Student: The target is a Knr4/Smi1-like domain-containing protein from Lachnospiraceae.

Target sequence: MKEDIESKLSRFNKSTSEVLFHSEKYGDFDKYINEAISGEGFIGEDNYLLLWEKDEIEELNDAYETQEFLSDIILIGSDGGDMAYGINKNGDYIEVPFIGMDDSEVAVVAANFEELIMFVAKKD

Starting nanobody binder: EVQLVESGGGLVQAGGSLRLSCVASGITLTNLAMAWYRQPPGNERDWVATIEFTVTRYADSVKGRFTVSRDNAKNTLYLQMNSLEPEDTATYYCWDGLHKIWGQGTLVTVSS

In silico complex, binder last:
Amino acid sequence: MKEDIESKLSRFNKSTSEVLFHSEKYGDFDKYINEAISGEGFIGEDNYLLLWEKDEIEELNDAYETQEFLSDIILIGSDGGDMAYGINKNGDYIEVPFIGMDDSEVAVVAANFEELIMFVAKKD
Amino acid sequence: EVQLVESGGGLVQAGGSLRLSCVASGITLTNLAMAWYRQPPGNERDWVATIEFTVTRYADSVKGRFTVSRDNAKNTLYLQMNSLEPEDTATYYCWDGLHKIWGQGTLVTVSS
């Protein structure tokens, strides 16, 4: 399991930034965001994953207008295309499209980073 | 047909500058993520820079020297490369995340 996940991360560049997330607007998420991994790259062979740096997250959520369309969710990245990844109030990872973004389109996909990587690796 | 075409590569001496362009055709560029990658001779393709809206990110090896930008009116992604080093020698590729397509690449050679 660990060795399989390391293989899937061979082309994923984890961020080394020590900048911490803090936001009055998204303050309930501070702990989850600061425990989350940031970085970018390919998971397995062909599935791109972009997990934003901590100092980018508030600006990008404002740009995507997350609070207008989603309840109790902060976005933290994407597949580099139309599918956003976020964290909900329980600390679970969610997936939702940017285009047509709405609570009804949200799917919980992982409880932790390792599960997220396995989810991304299986996407076609 | 959707295509990304890079240009602006060439031979340059260390310390010099180049500006790469990536022109999209068949689509209009959006604010969604686009990136530059590079492939040094005999090596794997490495991430260089990403832009999403106006937020930019850079690999540590190029921070402070390279600047990514996008001009949606010209349907073009740019990479300004300053203070070039021989280690920057590579084929540079543009990538569009929405359509998951690569350009064909433009070669940059930095001589010492």

All structures and effects on binding here are a model's predictions, presumably reasonable guesses but not measurements.

In which direction does the binder mutation Lys100Tyr push binding?

Tutor: Nowhere; predicted binding stays about level. This CDR3 position trades a salt bridge with target Asp79 for hydrogen bonds to the backbone of target Tyr48 and Asp79, perhaps an even exchange. The parent sequence, our best so far, keeps Lys100.

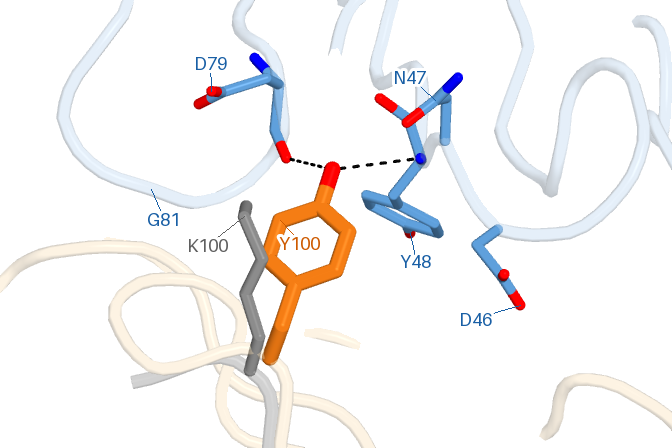
Lys100Tyr near target Tyr48 and Asp79, with the old side chain gray, the new one orange and target residues blue. The close-ups each come from a single predicted structure, whose polar contacts are dashed; the description keeps to bonds found in a majority of the models.

Student: Consider Leu32Val with Ala33Thr. Do they raise, lower, or preserve binding?

Tutor: They roughly preserve it, by prediction. In CDR1, the shorter valine loses leucine's packing against target Tyr64 and Phe98, while threonine makes closer contact with target Gly80. The effects may cancel, and neither mutation is kept.

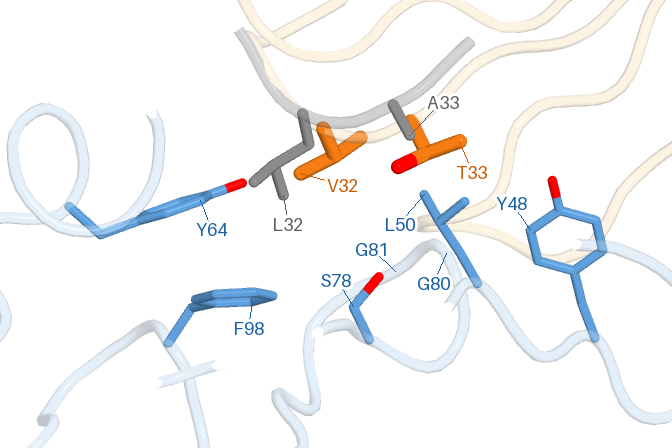
Leu32Val and Ala33Thr near target Tyr64, Gly80 and Phe98.

Student: Is Gly97Tyr expected to increase affinity?

Tutor: No; a decrease is expected. Gly97 in CDR3 just grazes target Gly80 and Gly81, and with tyrosine the binder cannot be placed reliably. There may be little room beside that target loop. Glycine stays.

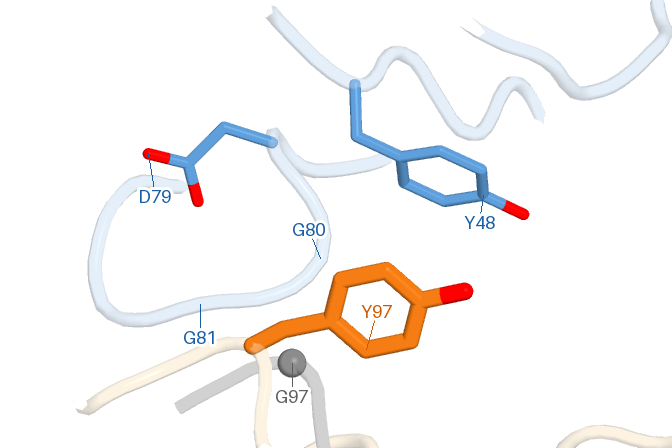
Gly97Tyr near target Gly80 and Gly81.

Student: After Leu32Phe, does the binder bind more or less avidly?

Tutor: More avidly, the prediction suggests. Phenylalanine keeps leucine's contacts with target Tyr64 and Phe98 and also reaches Ile99, so its ring probably fills this hydrophobic patch better. This variant becomes the parent sequence.

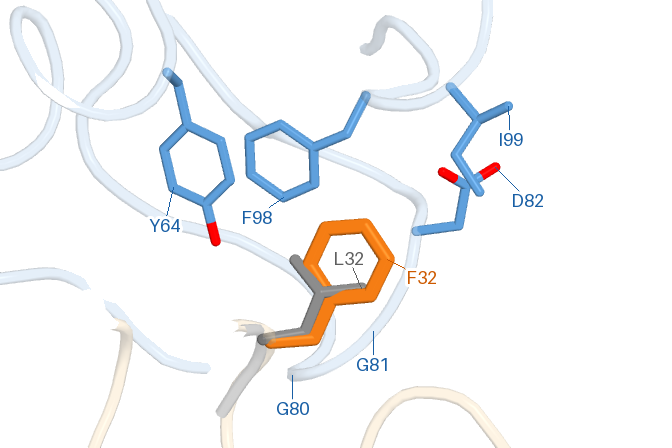
Leu32Phe near target Tyr64, Phe98 and Ile99.

Student: Suppose I introduce Gly97Asn. What happens to binding?

Tutor: Predicted binding falls sharply. Glycine's light touch on target Gly80 and Gly81 gives way to an uncertain binding mode. Asparagine is much smaller than tyrosine, so even a modest side chain may be unwelcome here.

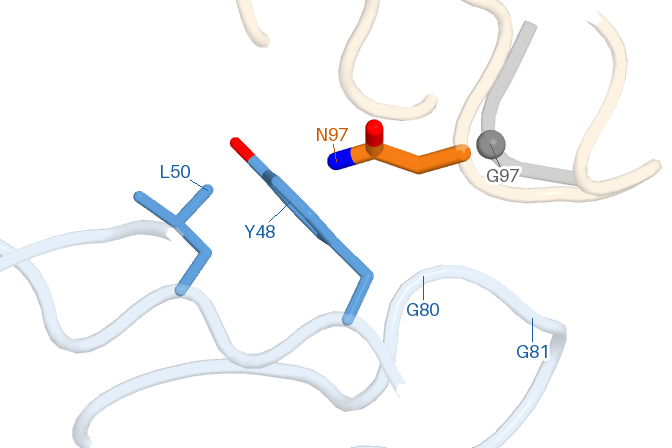
Gly97Asn near target Tyr48, Gly80 and Gly81.

Student: In which direction do Arg57Lys and Gly97Ala together push binding?

Tutor: Downward, as modelled. Lysine in CDR2 keeps the salt bridge to target Glu56 and lies against Glu53 and Glu56. Ala97 now rests on target Gly80, while binder Ala33 loses that contact. Earlier variants make position 97 suspect, but this pair cannot separate the effects.

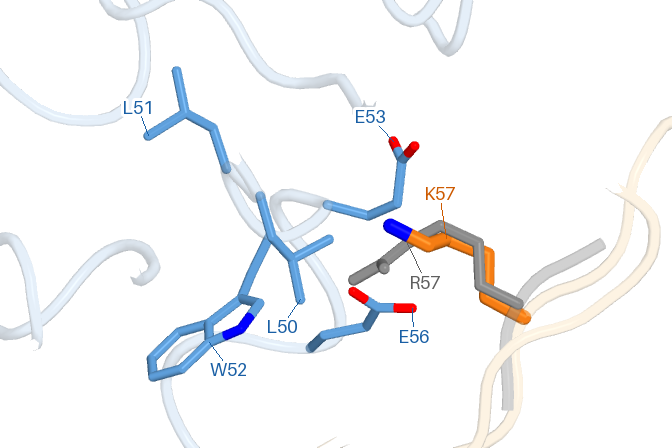
Arg57Lys near target Glu53 and Glu56.

Student: Consider Phe53Val. Does it raise, lower, or preserve binding?

Tutor: It lowers predicted binding. Either side chain at this CDR2 position contacts Ala63 and Tyr64 on a target helix, and binder Phe32 even gains contact with target Asp82. The contacts don't explain the decline.

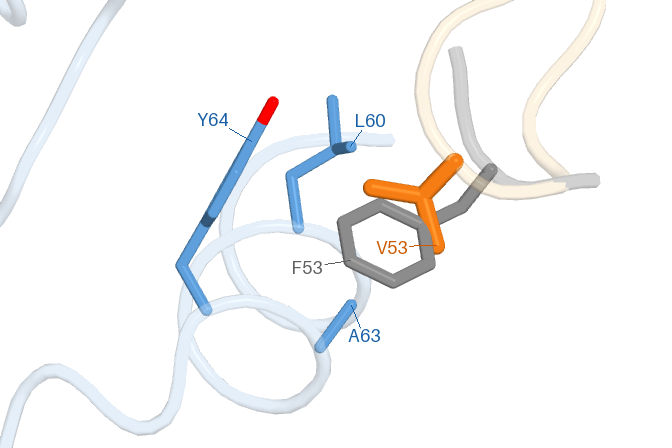
Phe53Val near target Leu60, Ala63 and Tyr64.

Student: Is Phe32Trp expected to increase affinity?

Tutor: No; a decrease is expected. Tryptophan holds on to target Phe98 and Ile99 but loses Tyr64. Its larger ring system may fit the patch less well.

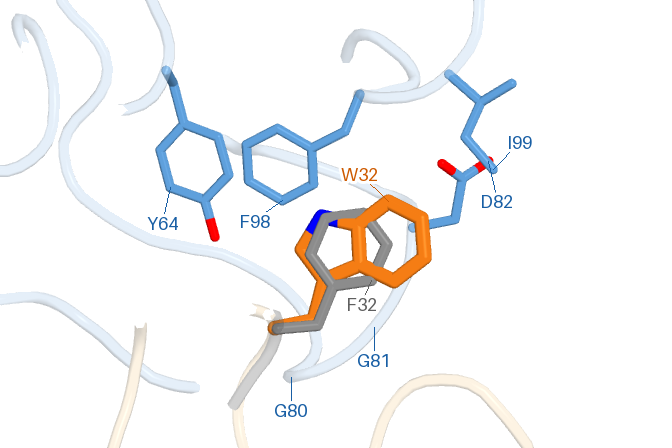
Phe32Trp near target Tyr64, Phe98 and Ile99.

Student: After Phe32Asp, is binding more or less avid?

Tutor: Less avid, by prediction. Aspartate gives up target Tyr64, Phe98 and Ile99 and only brushes Gly80 and Gly81. Binder Glu52 also shifts its contacts toward target Leu50 and Ser78. A new backbone hydrogen bond from binder Ala33 to target Gly80 apparently cannot make up for the missing ring.

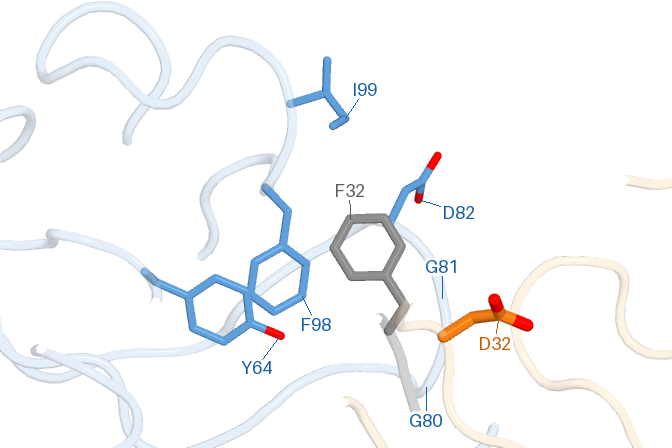
Phe32Asp near target Tyr64, Gly80, Gly81 and Phe98.

Student: What happens if I introduce Arg57His and Lys100Ile?

Tutor: Computed binding drops steeply. Salt bridges to target Glu56 and Asp79 both vanish: histidine hardly reaches the target, and isoleucine leans on target Asp82. The binder shifts, and its framework loses the Tyr37 hydrogen bond to target Glu40 and the Trp102 contact with target Phe42. Neither mutation can be blamed alone.

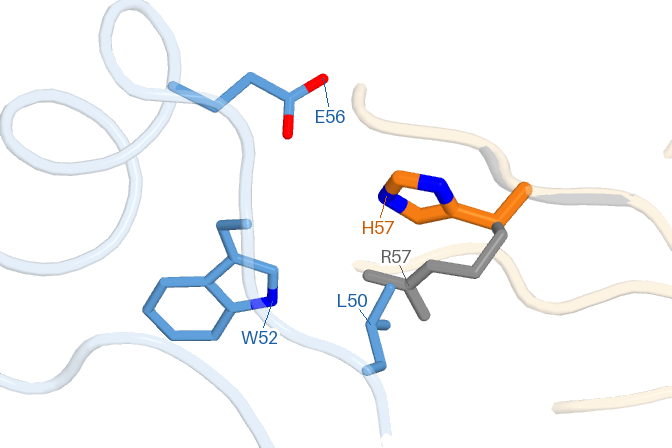
Arg57His near target Leu50 and Glu56, with the old binder laid onto the new pose.

Student: In which direction do Glu52Trp and Gly97His push binding?

Tutor: Far downward, in the prediction. In the parent sequence, Glu52 of CDR2 hydrogen-bonds to target Trp52 and Tyr64, and Gly97 borders target Gly80. The variant has no dependable placement, which echoes Gly97Tyr and Gly97Asn, though both mutations may contribute.

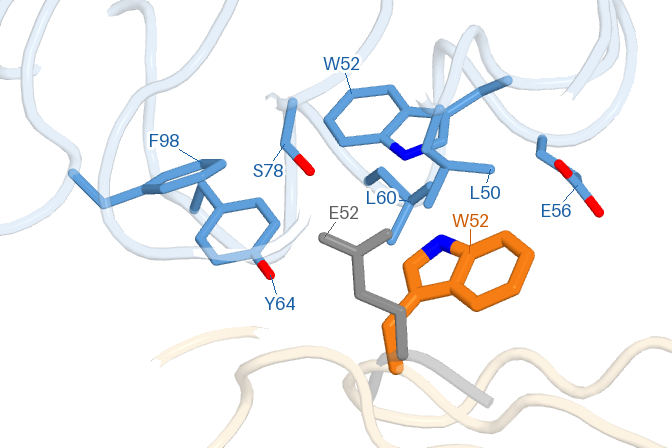
Binder Glu52Trp near target Trp52, Leu60 and Tyr64.

Student: Consider Thr54Pro with Arg57Asp. Do they raise, lower, or preserve binding?

Tutor: They greatly lower predicted binding. Thr54 only skims target Glu59, whereas Arg57 pairs with target Glu56, and the new arrangement is too uncertain to read. Aspartate might be repelled by that acidic helix, or proline might distort CDR2.

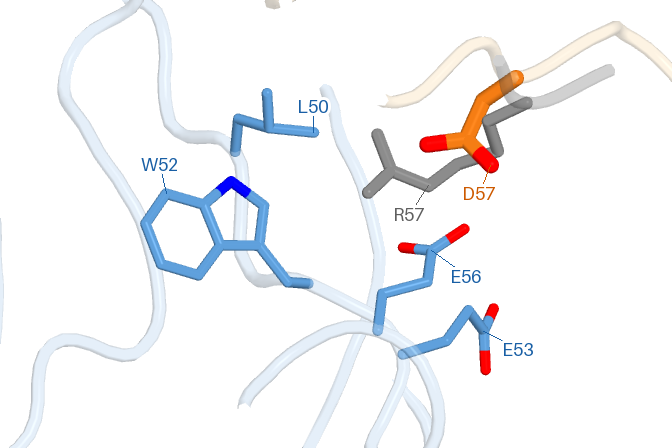
Arg57Asp near target Glu53 and Glu56.

Student: Are Ala33Trp and Leu98Val expected to increase affinity?

Tutor: No; a decrease is expected. Position 33 still meets target Gly80, while position 98 moves from target Asp82 to Ile99. CDR3 gains hydrogen bonds to the target backbone, but binder Tyr37, Lys100 and Trp102 lose their links to target Glu40, Asp79 and Phe42, respectively. Those losses may outweigh the gains.

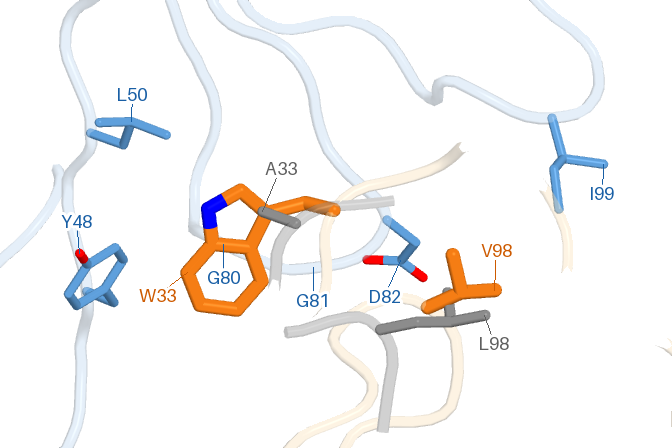
Ala33Trp and Leu98Val near target Gly80, Asp82 and Ile99.

Student: After Phe32Tyr, does the binder bind more or less avidly?

Tutor: Less avidly, as modelled. The ring keeps target Tyr64, Phe98 and Ile99. Elsewhere, binder Lys100 gains a salt bridge to target Asp82, and binder Tyr37 loses its hydrogen bond to target Glu40. The contacts give no clear reason, though a hydroxyl may be costly in hydrophobic surroundings.

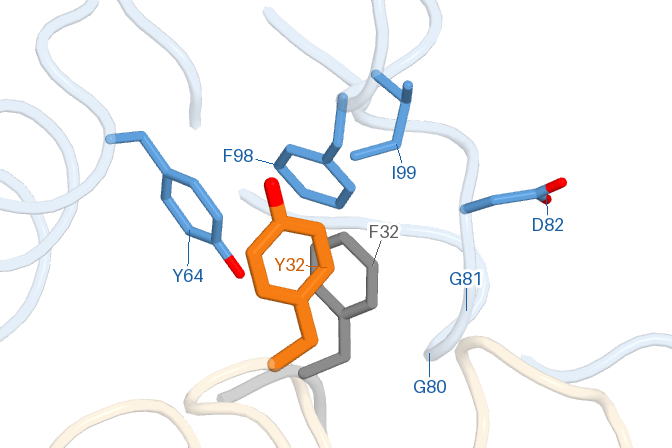
Phe32Tyr near target Tyr64, Phe98 and Ile99.

Student: Suppose I introduce Glu52Trp alone. What happens?

Tutor: Predicted binding decreases. The tryptophan lies against target Leu50, Trp52, Glu56 and Leu60, but glutamate's hydrogen bonds are gone, as is the one from binder Tyr37 to target Glu40. Packing seems a poor substitute for them. The milder decline suggests Gly97His added harm in the earlier pair.

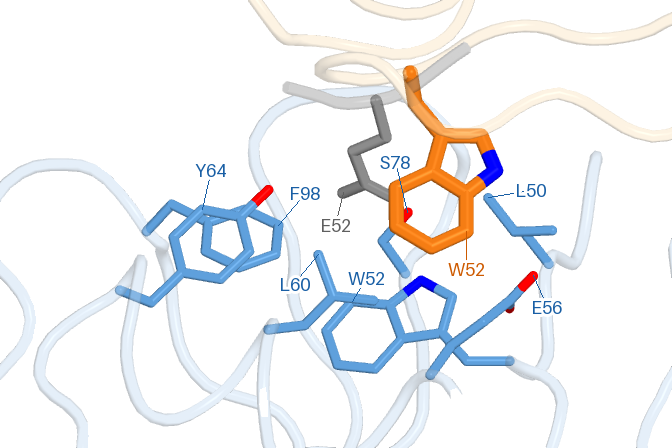
Binder Glu52Trp near target Leu50, Trp52, Glu56 and Leu60.

Student: In which direction does Gly97Pro push binding?

Tutor: Downward, by prediction. Proline presses on target Gly80, which glycine only grazes, but binder Ala33 loses its contact there and binder Lys100 loses its bridge to target Asp79. CDR3 may need glycine's smallness or its backbone freedom.

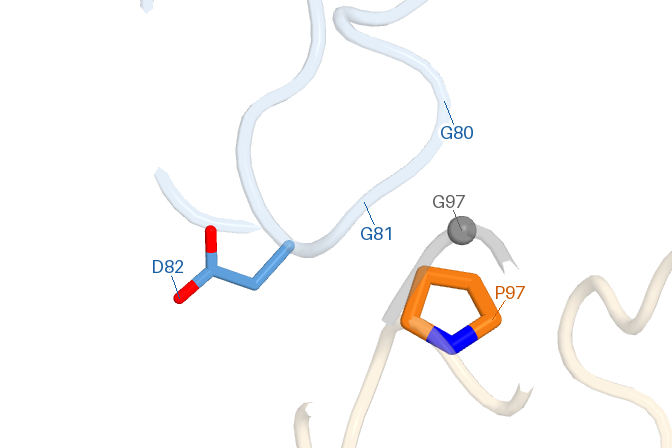
Gly97Pro near target Gly80, Gly81 and Asp82.

Student: Consider Arg57Phe. Does it raise, lower, or preserve binding?

Tutor: It raises predicted binding. The salt bridge to target Glu56 is replaced by ring packing against target Leu50, Trp52 and Glu56. Binder Phe32, Phe53 and Leu98 gain contacts too, although Lys100 loses its bridge. Despite the nearby acids, this site seems to reward covering its hydrophobic surface. Phe57 joins Phe32 in the parent sequence.

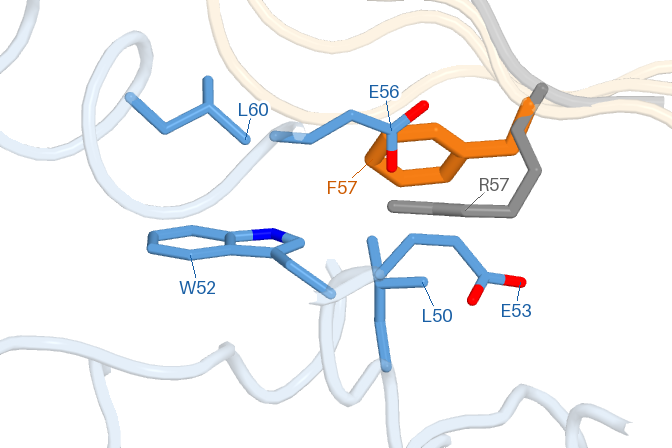
Arg57Phe near target Leu50, Trp52 and Glu56.

Student: Are Met34Ser and Phe53Asp expected to increase affinity?

Tutor: Yes, an increase is expected, and both enter the parent sequence. Position 34 in CDR1 has no consistent target contact before or after, and Asp53 largely gives up the ring's packing on target Leu60, Ala63 and Tyr64. Binder Glu52 gains contact with target Leu50 and a hydrogen bond to Ser78, but loses its packing on Trp52 and its bond to Tyr64. Binder Phe32 leaves target Tyr64 too. These contacts don't readily explain the gain, and neither mutation can claim it alone.

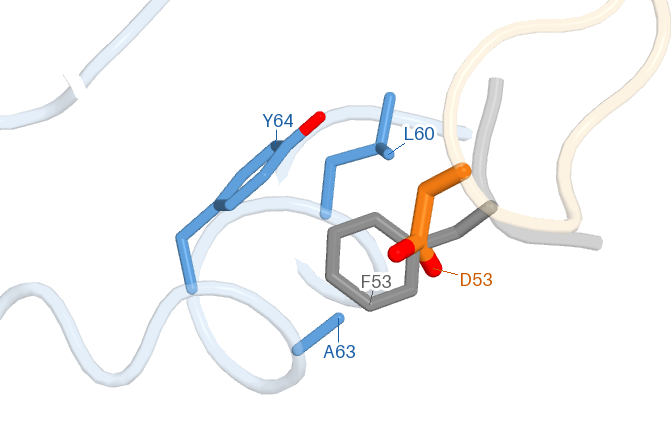
Phe53Asp near target Leu60, Ala63 and Tyr64.

Student: What happens if I introduce Phe32Asp into this parent sequence?

Tutor: Predicted binding decreases greatly. Phenylalanine contacts target Gly81, Asp82, Phe98 and Ile99, whereas aspartate keeps only Gly81. Lost hydrophobic packing is the likely cause, perhaps with repulsion from target Asp82. Phe32 stays.

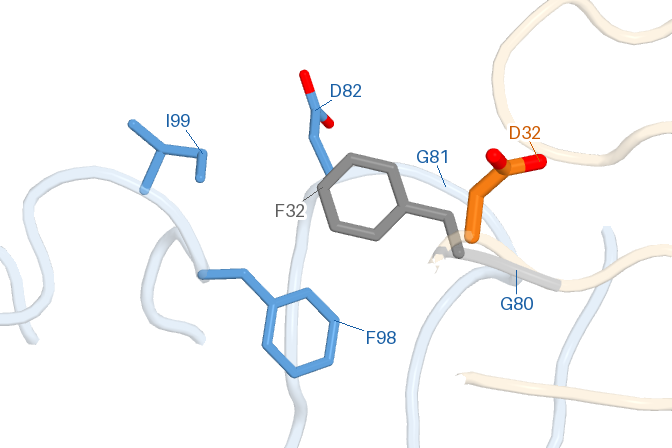
Phe32Asp near target Gly81, Asp82, Phe98 and Ile99.

Student: Which design is best overall?

Tutor: The one carrying Leu32Phe, Met34Ser, Phe53Asp and Arg57Phe. It is predicted to bind far better than the start, with a confidently modelled interface.

Final sequence: EVQLVESGGGLVQAGGSLRLSCVASGITLTNFASAWYRQPPGNERDWVATIEDTVTFYADSVKGRFTVSRDNAKNTLYLQMNSLEPEDTATYYCWDGLHKIWGQGTLVTVSS

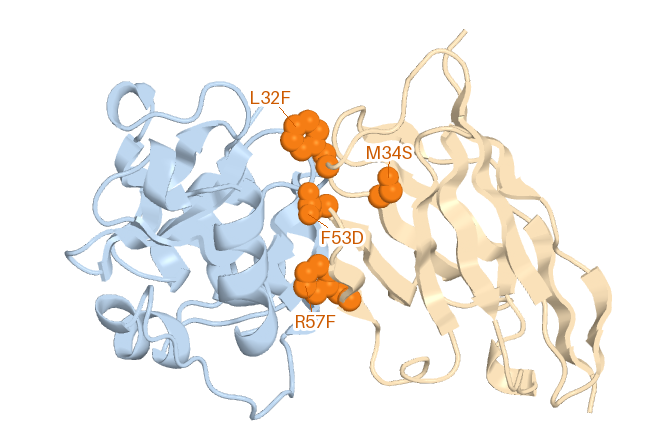
The whole final complex, with the target pale blue, the binder pale orange and side chains that differ from the start as orange spheres.

Student: What does this target want from a binder?

Tutor: The predictions favor phenylalanine at binder position 32, against target Phe98 and Ile99, and at 57, against target Leu50 and Trp52. They favor a hydrogen-bonding glutamate at 52, reaching target Trp52 and Ser78, and glycine at 97 beside the target's Gly80 loop. Binder Ser34 and Asp53 are supported only as a pair.

Around these, binder Ala33 and Leu98 contact that same loop, and Val55 meets the target helix. Binder Tyr37, Trp47, Trp95 and Trp102 cover target Glu40, Phe42 and Tyr48, though no variant tests those aromatics directly.

The predictions argue against aspartate, tyrosine or tryptophan at binder position 32, tryptophan at 52, valine at 53, and replacing Gly97. They also suggest judging a mutation across the whole interface, since a new local contact often comes with losses elsewhere.